An aspartate on a loop marks one edge of this binding site, where it met two arginines of the starting design. It belongs to an ABC transporter ATP-binding protein from Actinomycetes, possibly represented here by a single domain. The binder was a 65-residue miniprotein. Every structure and binding outcome below came from a model, and none was measured.

Target: MRDIDGDELMSRLSIVFQDVYLFEGTIEDNVRLGRPDATKEEVRRAATAARLDEVVARLPQGWDTEVGEGGAALSGGERQRVSIARALLKDAPVLLLDEATSALDPESEQAVQEGLDRLMRGRTVVMVAHRLHTVRDADTIAFLEDGRIVESGTHQELLERDGKYAAFWKIATHQPA

Starting design: RSLAARLQEALDETLEENEDAREAFRNVAIVVYHNNDDDDSDEEIVRAFLLALAYLAYRYYRRNR

The predicted pose of the binder on its target:
């Protein structure tokens, strides 16, 4: 679905997915994509909130490190911190994210989760959820199976319904009786 | 018209163009939080949901190549 008003929608939307794409340019350039007229101080504040400053400190060229095609290869967790910083700088009212903390080392996982937590505050969030604590607090859950929303509601409502959602999370959380 | 019905319509549209990615939408929870003081329009939520679906389809195609 393409729409001329889609540009307005994208301006009100921040996206943080597991497969983060970095454009050709520096790390600072990639963060500033969130708000091109941001000052250096604003960029660095957003980066610090995403704990991206720790990544930059370990790189020989720091903020001037070239990334994207042909540049330095950042790990999955490092790329996610860039994306989180970009989203924090953009400060859009709606956030779309994929809770992708699997396959990261424990330190990277913690830093990414802290950044995501800061990013989610004060915003409407639509998330592809993978963890129990994420779904417990959701206002609405749409559980998908075979291209259908087979159940929707809060975590508690869906557990009480004891259907496919409940069966799925019994396996994921603990042994069922 | 409920939010759930609008989300199902979005899913149907996505599958019309990506039928072989139907498995990308198996055992998946998509959640919504209203973490601000203002109500956002259901239209913004539906459009964000559409983007989540497109992402899941893209991820499915990447993994199966």
């Amino acid at each position: 679905m393409r729409d001329i008003d889609g540009d307005e929608l994208m301006s009100r939307l921040s996206i943080v997915f597991q497969d983060v794409y970095l454009f050709e340019g520096t790390i600072e350039d990639n963060v500033r994509l969130g708000r091109p007229d941001a000052t250096k101080e604003e960029v660095r504040r957003a980066a610090t909130a995403a704990r991206l400053d720790e990544v930059v400190a370990r790189l020989p060229q720091g903020w001037d490190t070239e990334v994207g095609e042909g540049g330095a290869a950042l790990s999955g967790g490092e790329r996610q911190r860039v994306s989180i910083a970009r989203a924090l700088l953009k400060d859009a009212p709606v956030l779309l994210l994929d809770e992708a903390t699997s396959a990261l080392d424990p330190e990277s996982e913690q830093a990414v989760q802290e950044g995501l937590d800061r990013l989610m505050r004060g915003r409407t969030v639509v998330m592809v959820a993978h963890r129990l604590h994420t779904v417990r607090d959701a206002d609405t859950i749409a559980f998908l199976e075979d291209g259908r929303i087979v159940e929707s509601g809060t975590h508690q409502e869906l557990l009480e319904r004891d259907g496919k959602y409940a069966a799925f999370w019994k396996i994921a959380t603990h042994q069922p009786a | 018209r409920s939010l759930a019905a609008r989300l199902q319509e979005a899913l149907d549209e996505t599958l019309e163009e990506n039928e072989d990615a139907r498995e990308a939408f198996r055992n998946v929870a998509i959640v919504v939080y209203h973490n601000n003081d203002d109500d956002d329009s259901d239209e913004e939520i539906v459009r964000a949901f559409l983007l989540a679906l497109a992402y899941l389809a893209y991820r499915y195609y990447r993994r199966n190549r």

The binder's strand, residues 27 to 33, lay between two target strands and hydrogen-bonded to both backbones. Its first helix and the following loop met the target around L144 to I149, while its second helix ran across V94, V126 and V128 toward D98. This design was the first parent sequence, the one to which edits were applied.

The first variant combined F25→N in the loop with N27→M and V31→F in the strand, and its predicted binding was much weaker than the parent's. F25 had rested on the target's L144, N27 on F168, and V31 among M127, A129, V135, A138 and I141. No reliable pose emerged, so neither lost packing nor crowding could be singled out.

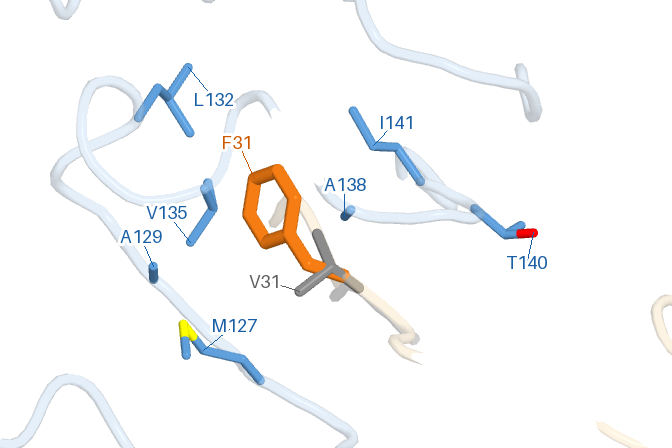
V31→F, with the old side chain in gray, the new one in orange, and target residues including M127, V135 and I141 in blue. Only one of the repeated predictions is pictured each time, with dashes for its possible hydrogen bonds; only those that persist from model to model count as bonds in the text.

L56→A, in the second helix, was unfavorable for modelled binding. The leucine had packed against the target's V128. Alanine probably fell short of that hydrophobic partner, though the variant's placement was too uncertain to tell.

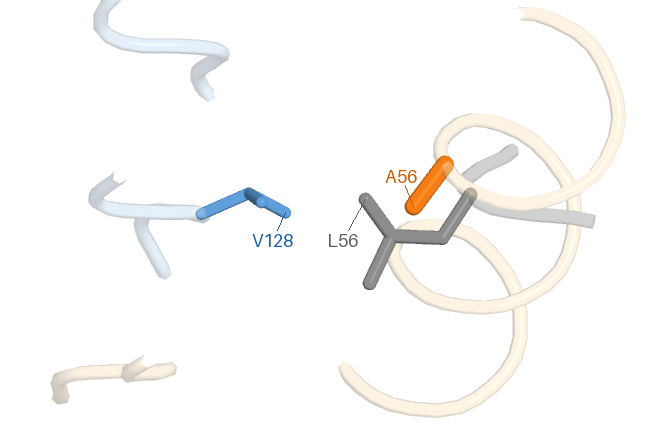
L56→A beside the target's V128.

On the prediction, F25→V would make binding weaker. Again there was no dependable pose, but this edit stood alone, suggesting that a small, branched side chain could not replace the ring lying against the target's L144.

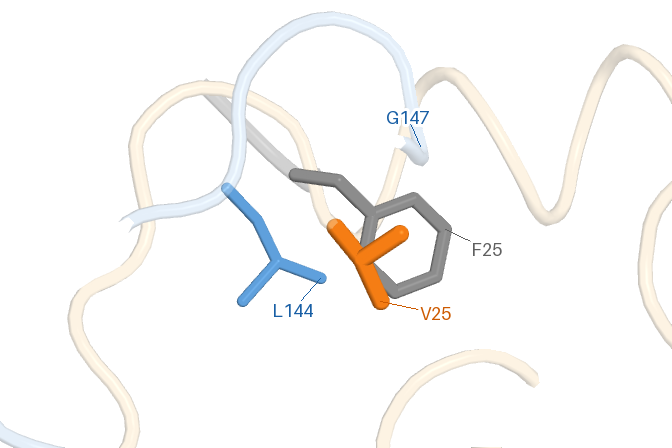
F25→V near the target's L144 and G147.

With E13→W, H34→D and F49→Y together, computed binding was weaker than the parent's. E13, in the first helix, had made no consistent contact, and F49, in the second, had only grazed the target. H34, just past the strand, had touched the target's D139, which an aspartate might repel. Without a trustworthy pose, that remained a guess.

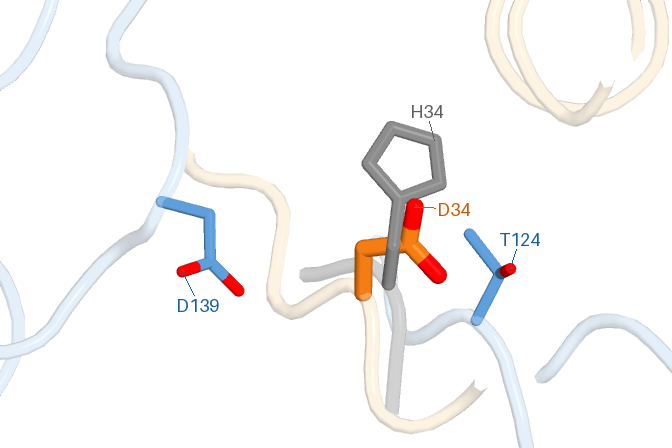
H34→D with the target's T124 and D139.

The combination of F25→L, V31→T and N36→M was unfavorable for predicted binding. It removed the ring beside the target's L144, put a hydroxyl in a hydrophobic patch, and replaced a loop asparagine that had hydrogen-bonded to the target's T124. The model could not place this binder confidently, and the three effects could not be separated.

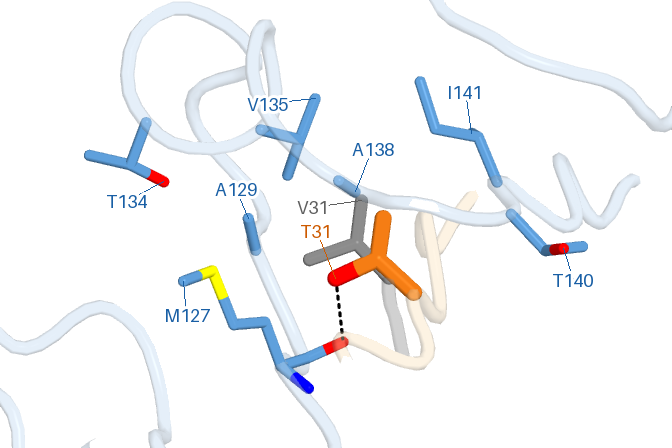
V31→T among the target's M127, A129, V135, A138 and I141.

According to the model, the loop edit R26→T would make binding much stronger. Arginine had formed a salt bridge with the target's D146. Threonine instead packed against E145 and hydrogen-bonded to the backbone of D146, while the binder's F25 gained a backbone hydrogen bond with G147. A short polar residue apparently seated the two loops together better than a long charged one. This variant became the parent sequence.

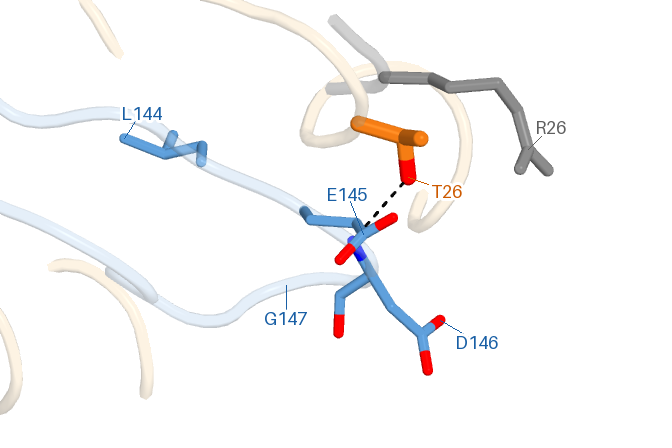
R26→T beside the target's L144, E145, D146 and G147.

For A29→Y, in the strand, predicted binding was on par with the parent's. Tyrosine kept the backbone hydrogen bond to the target's A129 and added packing against A129, V135, I141, F143 and Y165. There was evidently room for a ring, but the extra contact brought no clear benefit, and alanine stayed.

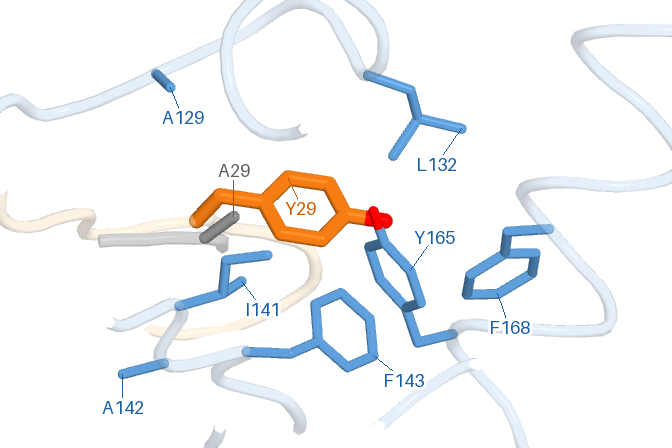
A29→Y with target residues including A129, I141, F143 and Y165.

L51→F, in the second helix, was neutral for computed binding. Phenylalanine touched the target's L9 and L13, as leucine had, and also reached M10, while the binder's V31 lost contact with V135. Either hydrophobic residue seemed to serve, and the parent was unchanged.

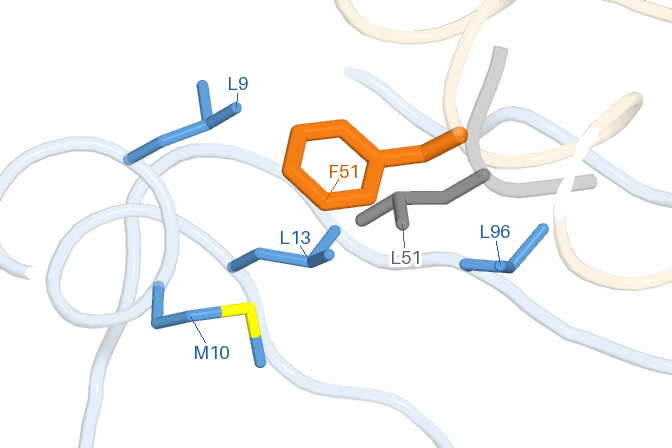
L51→F against the target's L9, M10 and L13.

Together, I30→T, Y33→M and Y55→H were predicted to make binding much weaker. In the second helix, H55 preserved the tyrosine's contacts with the target's F17 and D98. The strand, however, changed partners. Residue 30 bonded to the backbone of A129 instead of A142, and residue 33 left V125 for D139 and T140, giving up its packing on M120, D137 and A138. This looked like a slip in strand pairing, though no single edit could be blamed.

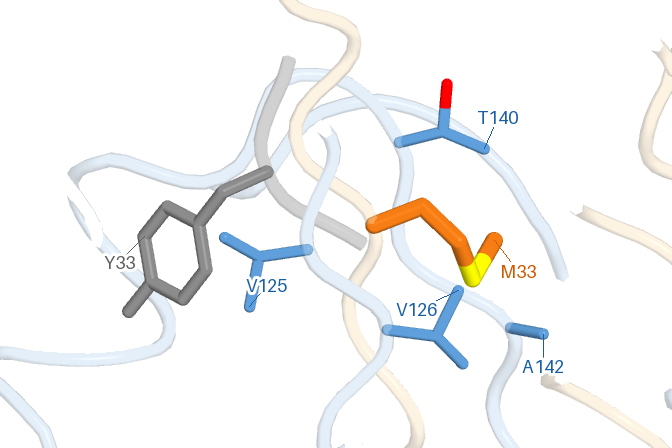
Y33→M near the target's V125, V126, T140 and A142, with the old binder laid onto the new pose.

When F25→L was tried alone, modelled binding was weaker than the parent's. Leucine still packed on the target's L144 and kept the backbone bonds to D146 and G147, but the binder's R22 moved from D146 to G147. The contacts explained little, although the flat ring may have held this loop in a better shape.

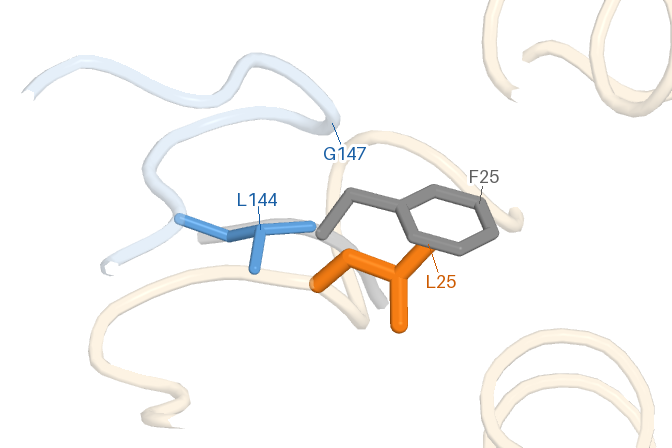
F25→L near the target's L144 and G147.

The set F25→I, I30→F and V32→W was strongly unfavorable for predicted binding. Isoleucine hardly reached the target's L144, and the binder's R22 lost its hold on D146. The two new strand rings kept the existing backbone bonds and added packing, F30 on the target's V126, V128 and L144, and W32 on V126, T140 and A142. That added bulk either failed to offset the loop change or was itself a burden.

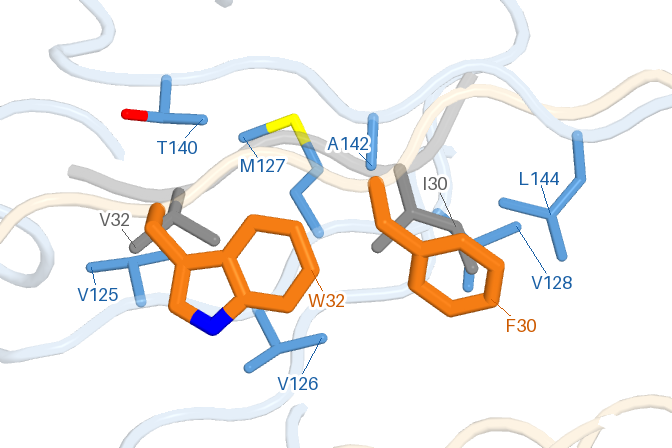
V32→W and I30→F with target residues including V126, V128, T140, A142 and L144.

In the model, L15→F in the first helix would make binding weaker. Both side chains lay against the target's G147, but with phenylalanine the binder's L11 lost that contact. The binder's R22 also gave up its hydrogen bond to D146 and came near the target's R148. The larger ring may have nudged the helix and brought these positive charges together.

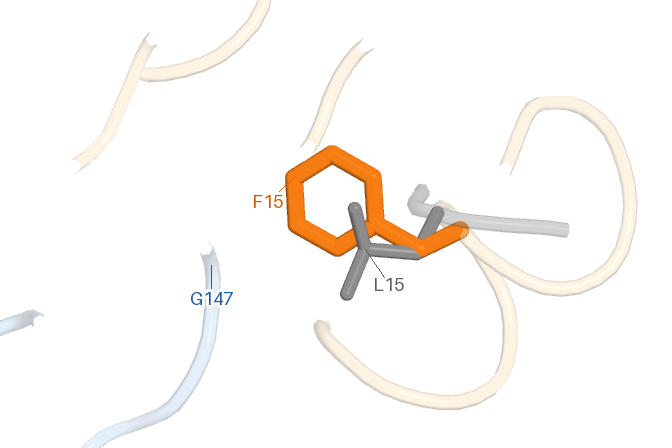
L15→F against the target's G147.

For I45→Y, in the second helix, computed binding fell below the parent's. Isoleucine had only brushed the target's T124 and V126, whereas tyrosine packed on T140. Meanwhile, the binder's E44 and R47 lost contact with V94 and L9, and its N35 lost a hydrogen bond to M120. The ring seemed to gain its contact at its neighbors' expense.

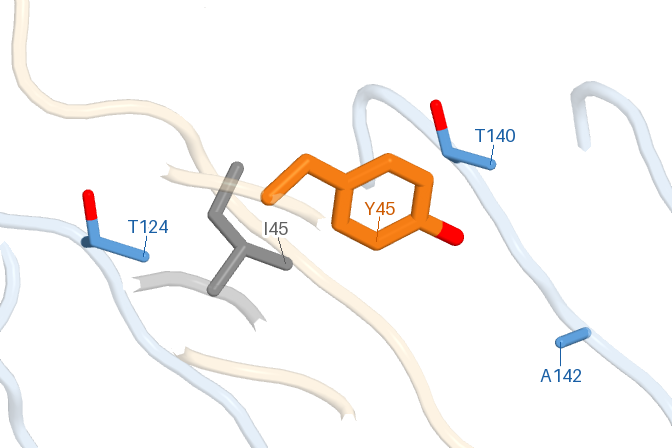
I45→Y near the target's T124, T140 and A142.

V31→G, in mid-strand, was favorable for predicted binding. Glycine gave up all of valine's hydrophobic packing but kept the backbone hydrogen bond to the target's M127. The binder's Y33 now packed on M127, V28 reached L144, and E44 hydrogen-bonded to T124, although Y33 and N35 each lost a hydrogen bond. Removing the side chain may have let the strand settle more comfortably. This became the new parent sequence.

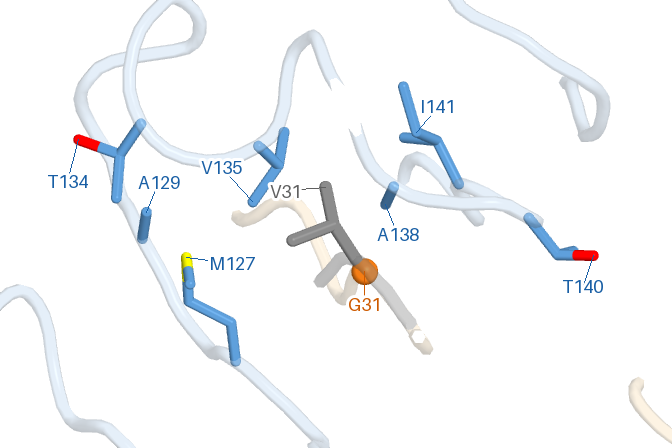
V31→G with target residues including M127, A129, V135, A138 and I141.

The second-helix edit F49→E was predicted to make binding much weaker. In this parent, F49 packed against the target's A142, L144 and I149. Glutamate touched V126 instead, and the pose shifted, pulling the binder's L11 and L15 off G147. A charge was probably a poor match for that hydrophobic surface.

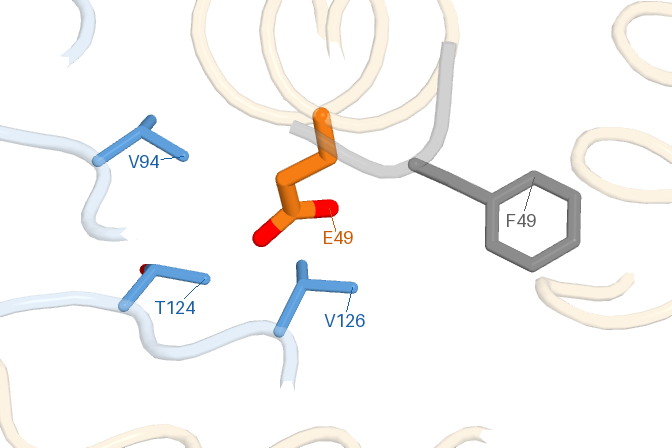
F49→E near the target's V94, T124 and V126, with the old binder laid onto the new pose.

With Y33→R, H34→P and A52→G, modelled binding was stronger than the parent's. At the strand's end, arginine kept the backbone bond to the target's V125 but lost tyrosine's packing. Proline still touched D139 without histidine's hydrogen bond, and residue 52, in the second helix, made little contact either way. Elsewhere, the binder's N27 gained contact with F168, A29 with V135, and R59 with H130, while L11, I30 and F49 lost L144. The contacts offered no clear explanation, and no edit could be credited individually. All three were kept.

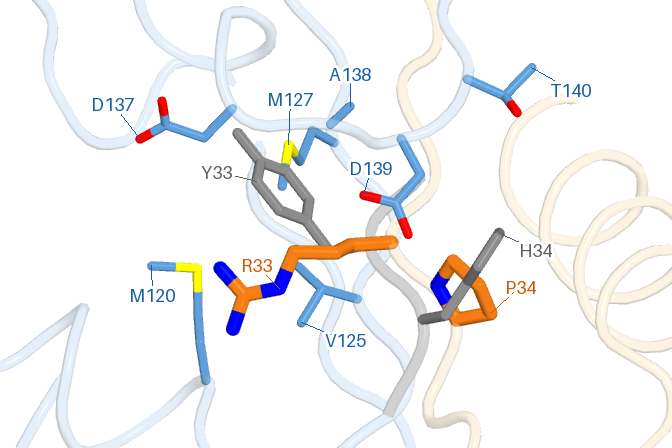
Y33→R and H34→P with target residues including M120, V125, D137 and D139.

That variant was the best overall, carrying R26→T, V31→G, Y33→R, H34→P and A52→G. Its interface was modelled with confidence, and its predicted binding was far better than the starting design's.

Final design: RSLAARLQEALDETLEENEDAREAFTNVAIGVRPNNDDDDSDEEIVRAFLLGLAYLAYRYYRRNR

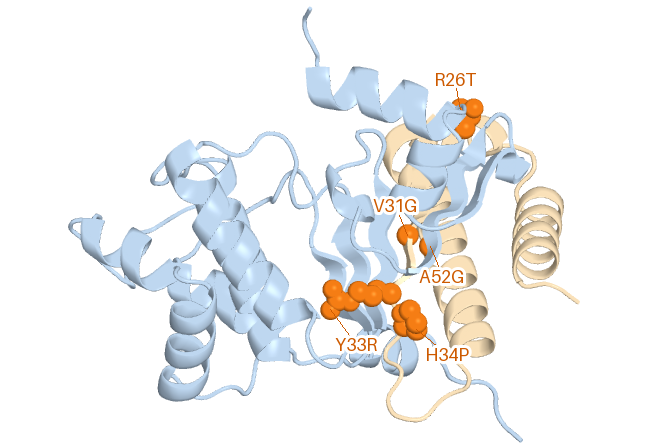
The final complex, with the target in pale blue, the binder in pale orange, and side chains that differ from the start as orange spheres.

For this target, the predictions favor a binder strand at positions 27 to 33 that pairs through its backbone with V125, M127 and A129 on one side and D139, T140, A142 and L144 on the other. That strand needs little bulk: glycine was preferred to valine at 31, and tyrosine at 29 added nothing. Arginine at 33, proline at 34 and glycine at 52 are supported only as a set.

In the binder's loop, the predictions favor phenylalanine at 25 against the target's L144 and a short polar threonine at 26 beside E145 and D146. In the helices, they favor leucine at 15 and 56, isoleucine at 45, phenylalanine at 49, and either leucine or phenylalanine at 51. The binder's Y55 and R59 met the target's D98 in both the starting and final models, though neither was tested alone. They argue against aliphatic replacements at 25, rings at 15 or 45, alanine at 56, a negative charge at 49, and changes that disturb the strand's pairing.